Researcher: The target is a bacterial cytidine deaminase.

Target sequence: MSIKIDTLIIKSKDVLKNSYSKYSNFKVGASVLGDNGKVYVGTNIENSSYGLTICAERVAIFSAVSDGVKLINKLVLTSEEDNYITPCGACRQVLSEFSNKYTEIILVNKKGEFIIKTVEELLPLAFKI

Starting minibinder: NLLSERDREALIELFDELVEEGYVDYNYTFMRALRAGEMTYDDLYRFLLILSYEELEEILYYIEERYGDRVSERVIRIAERAAEEVRRRQ

Backbone model:
Amino acid sequence: MSIKIDTLIIKSKDVLKNSYSKYSNFKVGASVLGDNGKVYVGTNIENSSYGLTICAERVAIFSAVSDGVKLINKLVLTSEEDNYITPCGACRQVLSEFSNKYTEIILVNKKGEFIIKTVEELLPLAFKI
Amino acid sequence: NLLSERDREALIELFDELVEEGYVDYNYTFMRALRAGEMTYDDLYRFLLILSYEELEEILYYIEERYGDRVSERVIRIAERAAEEVRRRQ
Repeated sequence: MSIKIDTLIIKSKDVLKNSYSKYSNFKVGASVLGDNGKVYVGTNIENSSYGLTICAERVAIFSAVSDGVKLINKLVLTSEEDNYITPCGACRQVLSEFSNKYTEIILVNKKGEFIIKTVEELLPLAFKI
Repeated sequence: NLLSERDREALIELFDELVEEGYVDYNYTFMRALRAGEMTYDDLYRFLLILSYEELEEILYYIEERYGDRVSERVIRIAERAAEEVRRRQ
């Protein structure tokens, strides 16, 4: 059975409340649909030591990979912001490891509107090497 | 190698039907390239690799039952190869 984009958006919004973001006060939720048809979720988990903070999309990606996912079908990213947020450079690089040109990155604003990007559109330099 | 016009037209109909029936999720990047005549046979394979095994089984079933004489043997082999690879990844 296929998973609709709306379902992924709902799951990413539902986990926002679990964000550990006391340092930034910026909640991010993510959901990942894997090549096994399963959905994995994540929120940003901050640390007082900046290098130990883990973004929402990496939590979701690593959960998927740990469960055997080899390729990501879709990744949804949502936050409490009116603007679309994009993955940071490190998260884009991690995402590229487990994606191909048909992996879709769905960026969702506070109103529930979304845009779709490819990994290449978010991280074009990674594909030249 | 771009999809033949015959394969392209059949695949558009196949995926439109599978999406309408709820068996496969819509993929905007794939369908745009397919409709525009920009899809290669390798691109088809790469797209199929992100699907679940259950979705690939539905694709193969629809090809056998409705599209078997409308798509080339190359498309059939690509779909079978993708299903084998995705099953192996489990």

Modeller: All structures and binding outcomes here are computed predictions, with nothing measured in an assay.

Researcher: The first step changes the binder's L to V at position 11, N to D at 27 and R to D at 77. Only N27 has steady contacts, hydrogen bonding to the backbone of target Y102 and resting against target E104. What happens?

Modeller: Predicted affinity decreases sharply, and no reliable complex emerges. Aspartate cannot donate that hydrogen bond and may repel E104, though the other mutations could contribute. The starting design remains the parent, the best design so far, on which each step builds.

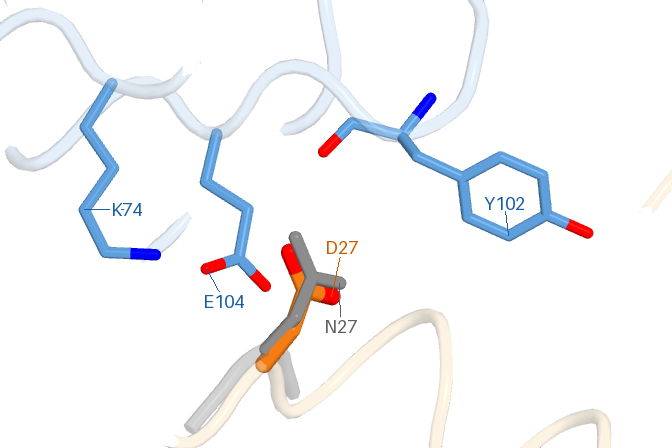
N to D at position 27, overlaid on the parent's pose near target K74, Y102 and E104, with the old side chain gray, the new orange and the target blue. Each close-up shows one of several predicted models, with close polar atoms joined by dashes; the description keeps to bonds found in a majority of the models.

Researcher: What about Y to F at position 28, L to K at 51 and E to M at 54? Y28 contacts target E104 and I116; the others only graze the target.

Modeller: The calculation disfavors this. F28 keeps those contacts and adds target I5, but binder D25 loses target I3. The responsible mutation is unclear.

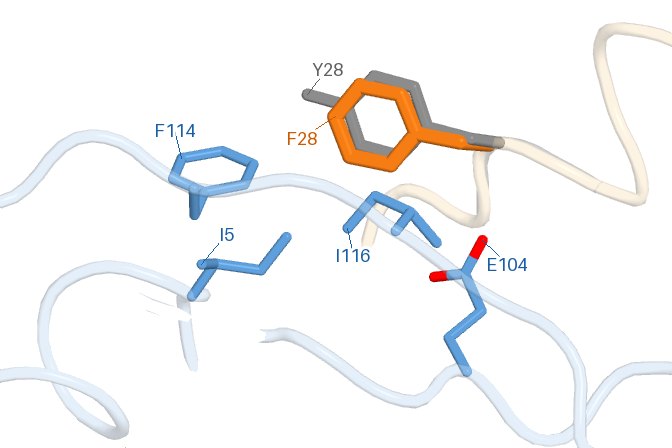
Y to F at position 28, with target I5, E104 and I116.

Researcher: Next are F to I at position 30, D to E at 43 and R to N at 46. All three original residues touch target Y102; D43 also pairs with target K101, and R46's backbone bonds to target N100.

Modeller: The set is predicted to be strongly deleterious. Those contacts all persist, so they don't explain it; perhaps the new shapes fit less snugly around Y102.

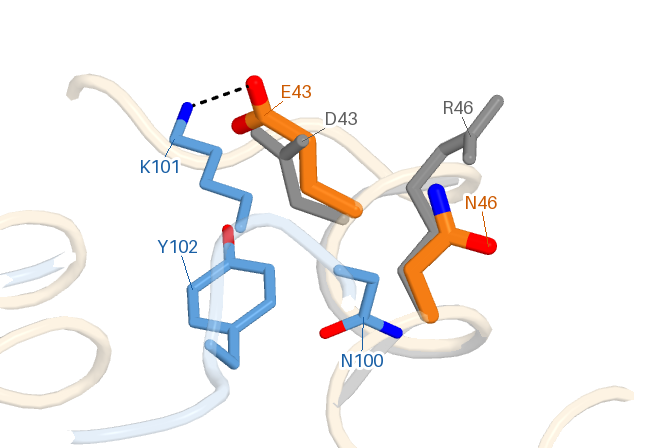
R to N at position 46 and D to E at 43, with target N100, K101 and Y102.

Researcher: And V to I at position 24, Y to H at 28 and R to Q at 46? On the target, V24 brushes S2, Y28 meets E104 and I116, and R46 meets N100 and Y102.

Modeller: Predicted affinity increases, making this the new parent. H28 and Q46 keep their backbone hydrogen bonds, though H28 no longer packs against E104. Removing a positive charge near target K101 may help, but no mutation is isolated.

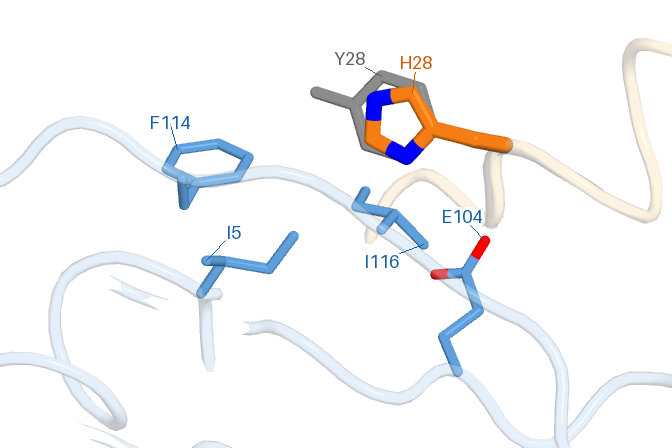
Y to H at position 28, with target I5, E104 and I116.

Researcher: Then F to I at position 47 and I to A at 50, in helix 3? Both original residues touch target Y102, and I50 also lies against target L71 and N73.

Modeller: This is expected to be a far weaker binder, with no dependable placement on the target. Shrinking both side chains probably removes too much nonpolar packing.

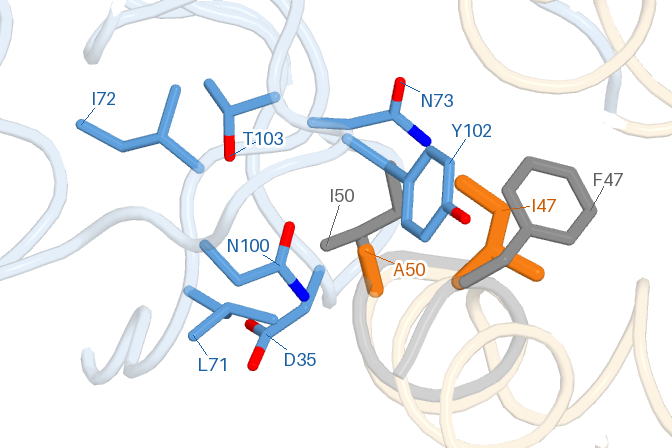
I to A at position 50 and F to I at 47, with target L71, N73 and Y102.

Researcher: Consider N to Y at position 27, T to Y at 29 and E to T at 55. N27 bonds to target Y102's backbone, T29 bonds to target E104, and E55 makes only glancing contact.

Modeller: These are expected to hurt greatly. Both bonds disappear: Y27 turns to target N73, and Y29 reaches target I116 and E121. The rings seem too large to preserve the close polar fit.

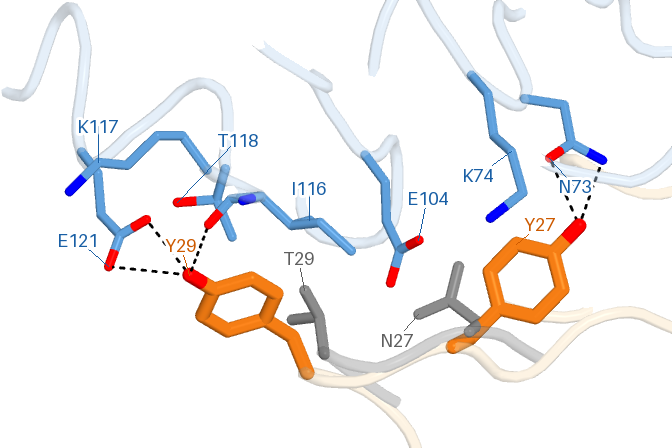
T to Y at position 29 and N to Y at 27, with target N73, E104, I116 and E121.

Researcher: How about D to Q at position 43, L to W at 49 and I to Y at 50? On the target, D43 pairs with K101, L49 skims D35 and L71, and I50 sits among L71, N73 and Y102.

Modeller: The calculation strongly disfavors them and finds no convincing complex. The aromatic rings may crowd the surface around L71, while glutamine cannot form the salt bridge.

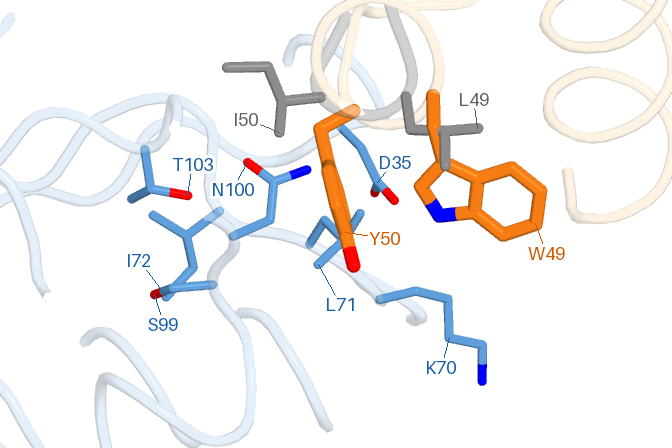
I to Y at position 50 and L to W at 49, overlaid on the parent's pose near target L71, I72 and N100.

Researcher: Next, I to Q at position 24, F to Y at 30 and F to L at 47. I24 grazes target S2, and both phenylalanines lean on target Y102.

Modeller: Predicted affinity decreases steeply. Y30 and L47 still touch Y102, while binder G22 loses a backbone bond to S2. Either altered packing or a disturbed loop could be responsible.

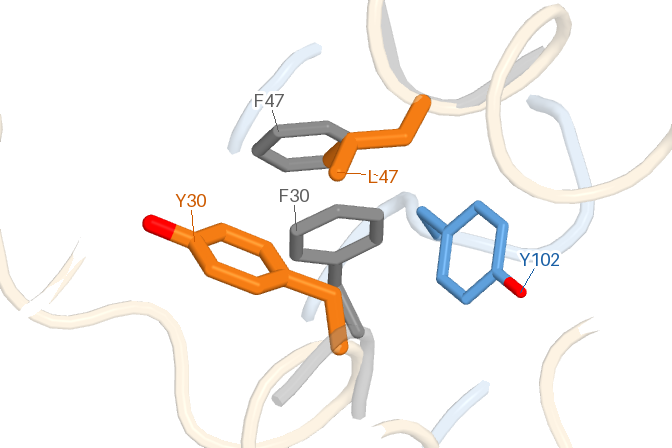
F to Y at position 30 and F to L at 47, with target Y102.

Researcher: What of Y to F at position 23, D to E at 43 and L to V at 51? Y23 touches target M1, D43 meets target K101 and Y102, and L51 hardly reaches the target.

Modeller: A much weaker binder is expected. E43 keeps the salt bridge, but F23 leaves M1 and binder G22 loses a backbone bond to target S2. The loop may have shifted, though E43 also appeared in an earlier disfavored set.

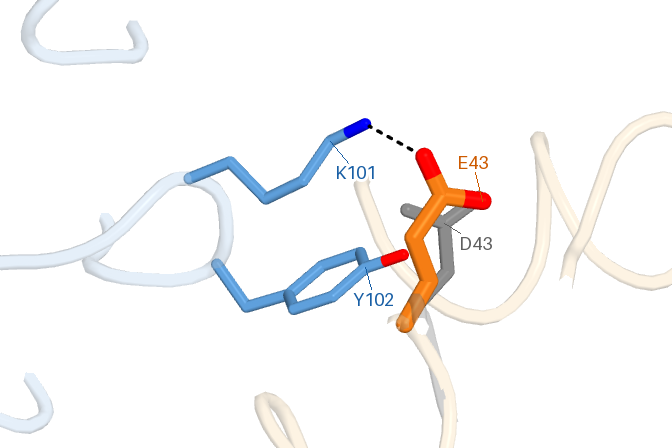
D to E at position 43, with target K101 and Y102.

Researcher: And M to V at position 39 with E to D at 55? M39 rests on target Y102, and E55 brushes target S2 and N73.

Modeller: The pair is predicted to be beneficial and is carried forward. V39 has no steady contact, but D55 hydrogen bonds to the backbone of target M1, which may outweigh the lost packing.

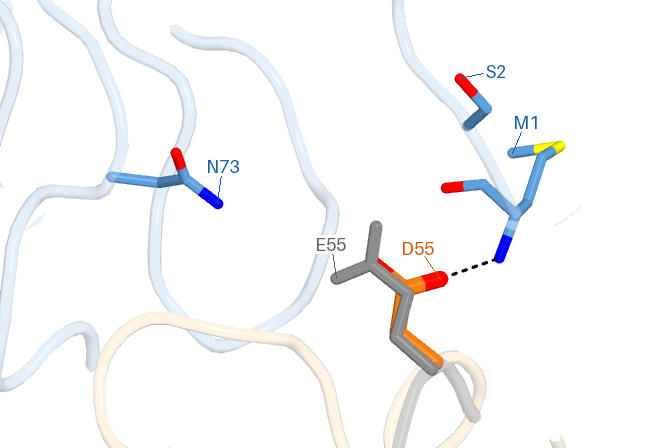
E to D at position 55, with target M1, S2 and N73.

Researcher: Now F to V at position 47, R to M at 89 and Q to E at 90. On the target, F47 touches Y102, R89 pairs with D35 and lies along K70 and L71, and Q90 skims D35 and N36.

Modeller: This is expected to hurt. V47 still meets Y102, but M89 keeps only K70. Losing the salt bridge while adding negative charge near D35 is a plausible cause.

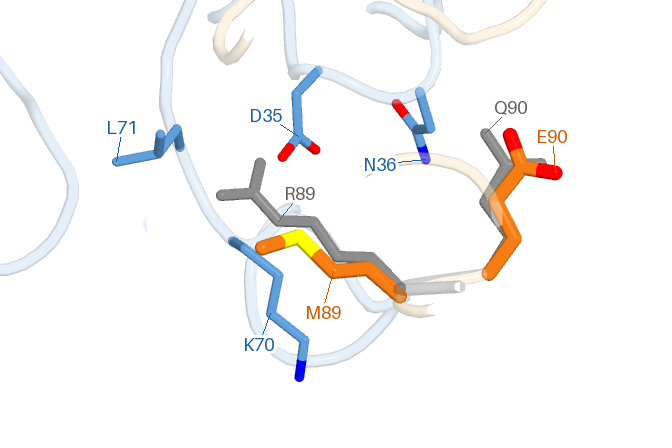
R to M at position 89 and Q to E at 90, with target D35, N36, K70 and L71.

Researcher: What follows from F to R at position 47, L to E at 49 and E to Y at 64? F47 touches target Y102, L49 grazes target D35 and L71, and E64 has no steady contact.

Modeller: The calculation favors this, and it becomes the parent. E49 packs against L71 and hydrogen bonds to target N100, while binder D25 gains a bond to target N73 and a salt bridge to target K74. R47 makes little contact and Y64 none, so the new polar links may explain the gain.

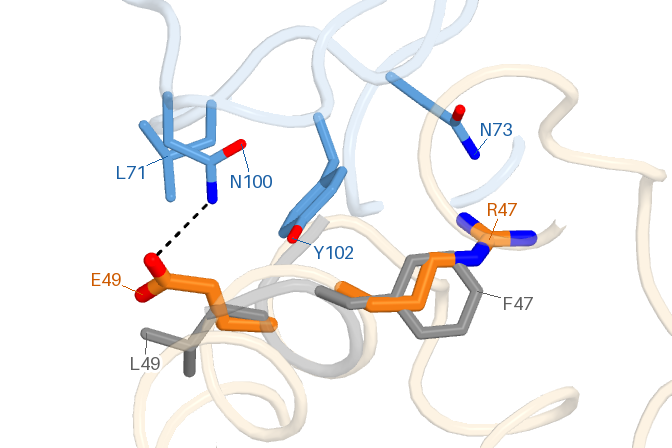
L to E at position 49 and F to R at 47, with target L71, N73, N100 and Y102.

Researcher: Next are Q to E at position 46, R to F at 47 and I to N at 50. On the target, Q46 meets N100 and Y102, R47 brushes N73 and Y102, and I50 covers L71, N73 and Y102.

Modeller: They are predicted to be highly deleterious. N50 bonds to target I72 and N73 but leaves L71 and Y102, and the recently gained bonds of binder D25 and E49 vanish. Hydrogen bonds seem a poor substitute for isoleucine's packing.

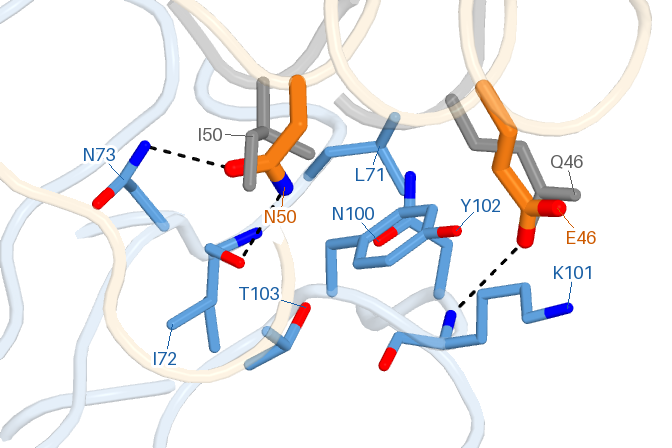
I to N at position 50 and Q to E at 46, with target L71, I72, N73, K101 and Y102.

Researcher: And T to Y at position 29 with R to F at 47? T29 bonds to target E104 and touches target Y102 and T118; R47 only skims the surface.

Modeller: Predicted affinity decreases greatly. F47 packs against Y102, but Y29 again trades E104 for target I116 and E121. That recurring pattern suggests threonine's hold on E104 matters.

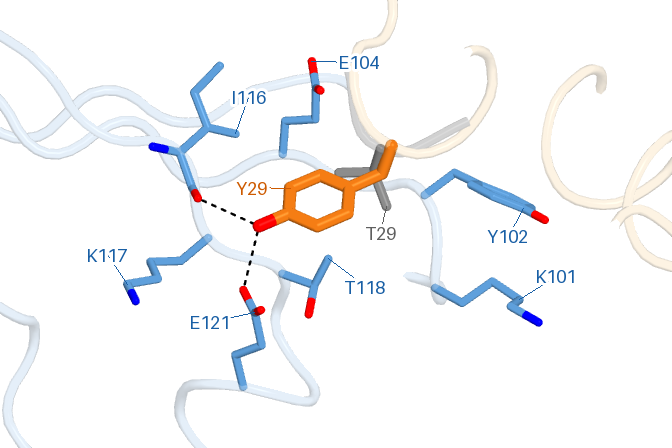
T to Y at position 29, with target E104, I116, T118 and E121.

Researcher: How about F to Y at position 30, Q to R at 46 and Q to F at 90? F30 and Q46 touch target Y102, Q46 also bonds to target N100, and Q90 grazes target N36.

Modeller: This is heavily disfavored by the calculation. Y30 and R46 keep their contacts, and F90 spreads over target D35, N36, G68 and V69. The contacts don't account for the decline.

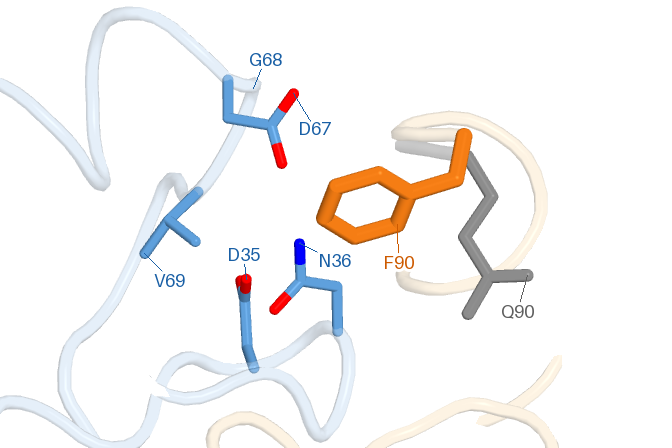
Q to F at position 90, with target D35, N36, G68 and V69.

Researcher: Then N to D at position 27, V to I at 39 and E to L at 49? On the target, N27 bonds to Y102 beside E104, V39 brushes Y102, and E49 engages L71 and N100.

Modeller: These are expected to hurt badly, leaving no trustworthy binding arrangement. Both variants with D27 behave this way, which points to a clash of charges with E104 or the missing hydrogen bond donor.

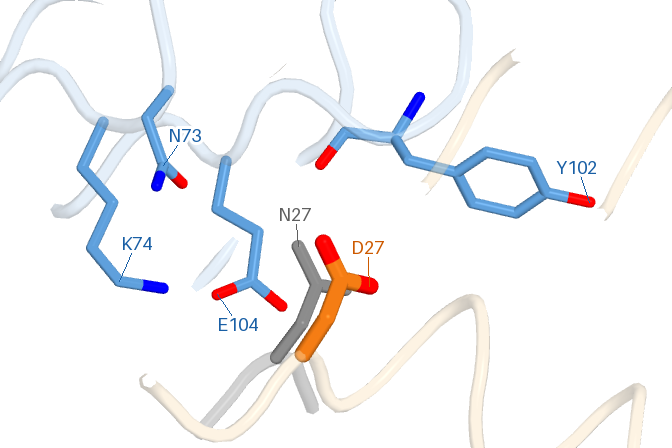
N to D at position 27, with target K74, Y102 and E104.

Researcher: Consider H to Y at position 28, E to L at 49 and I to M at 50. On the target, H28 meets E104 and I116, E49 bonds to N100, and I50 touches L71, N73 and Y102.

Modeller: A weaker binder is expected. Y28 adds target I5 and M50 adds target T103, but L49 loses the N100 bond, for which the extra packing apparently cannot compensate.

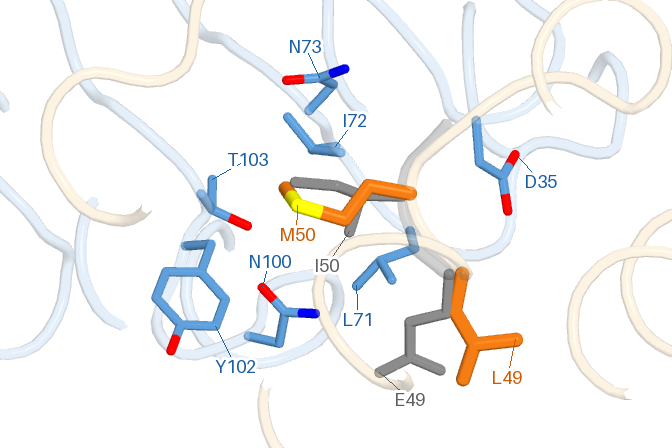
I to M at position 50 and E to L at 49, with target L71, N73, N100 and T103.

Researcher: What about Q to E at position 46, R to F at 47 and E to L at 49? Q46 and E49 bond to target N100, while R47 grazes target N73 and Y102.

Modeller: The combination is predicted to be deleterious. E46 and F47 gain packing, but L49 cannot bond to N100, and binder D25 releases target N73 and K74. Those polar links again seem worth more.

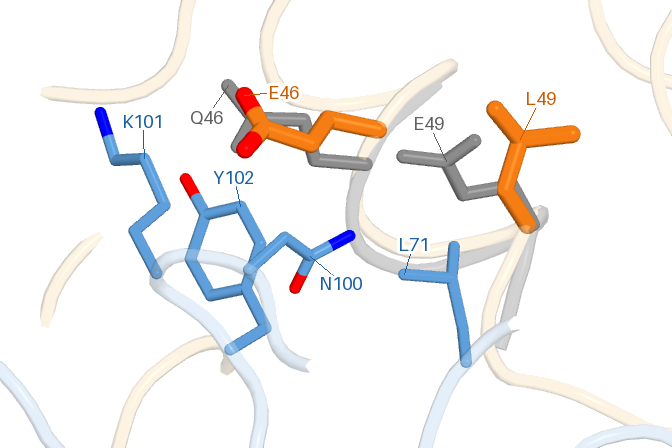
Q to E at position 46 and E to L at 49, with target L71, N100, K101 and Y102.

Researcher: And D to Y at position 25, R to M at 47 and E to Q at 49? On the target, D25 holds N73 and K74, R47 brushes Y102, and E49 engages L71 and N100.

Modeller: Predicted affinity decreases. Y25 lies along target I3, K4 and I5, and M47 touches Y102, but the K74 salt bridge and the N73 and N100 side-chain bonds from positions 25 and 49 go. The carboxylates probably suit these sites better.

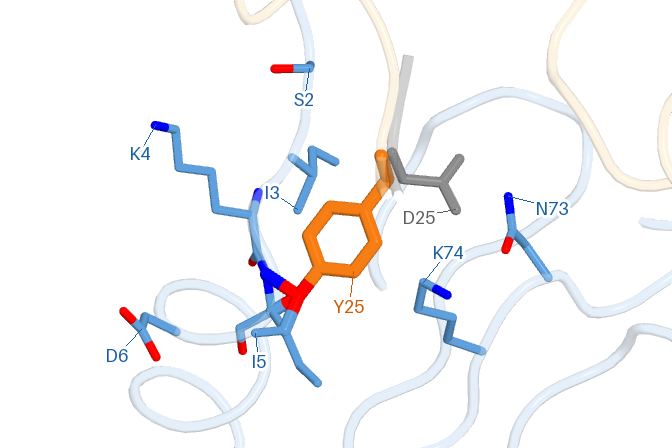
D to Y at position 25, with target I3, K4, I5 and K74.

Researcher: Which design is best overall?

Modeller: The one from step 12, expected to be a far stronger binder than the start. It carries I24, H28, V39, Q46, R47, E49, D55 and Y64.

Final sequence: NLLSERDREALIELFDELVEEGYIDYNHTFMRALRAGEVTYDDLYQRLEILSYEDLEEILYYIYERYGDRVSERVIRIAERAAEEVRRRQ

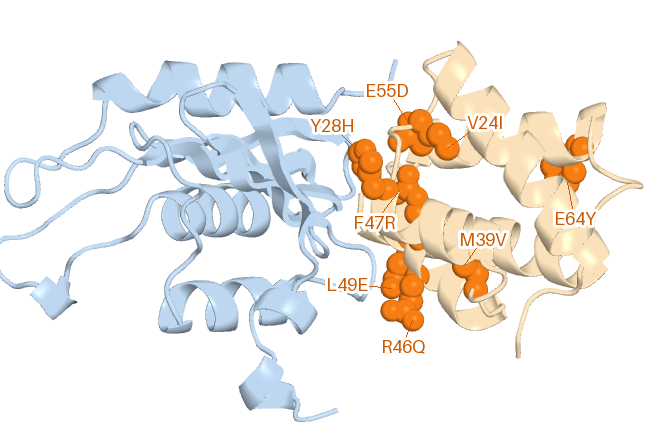
The final complex, with the target pale blue, the binder pale orange and side chains that differ from the start as orange spheres.

Researcher: What does this target want from a binder?

Modeller: The predictions favor compact polar residues along the binder's loop and the start of helix 2: D25 for target N73 and K74, N27 as a donor to target Y102's backbone, and T29 for target E104. They favor nonpolar packing on Y102 from binder F30 and I50, with I50 also covering target L71. Around these, binder D43 and R89 supply charges opposite to target K101 and D35, while binder Q46 and E49 bond to target N100.

They disfavor sets with aspartate at binder position 27, tyrosine at 29, a replacement for F30, D43, I50 or R89, or loss of the carboxylate at 25 or 49. Because mutations always come in groups, each preference is an inference, but added packing repeatedly fails to make up for lost polar links.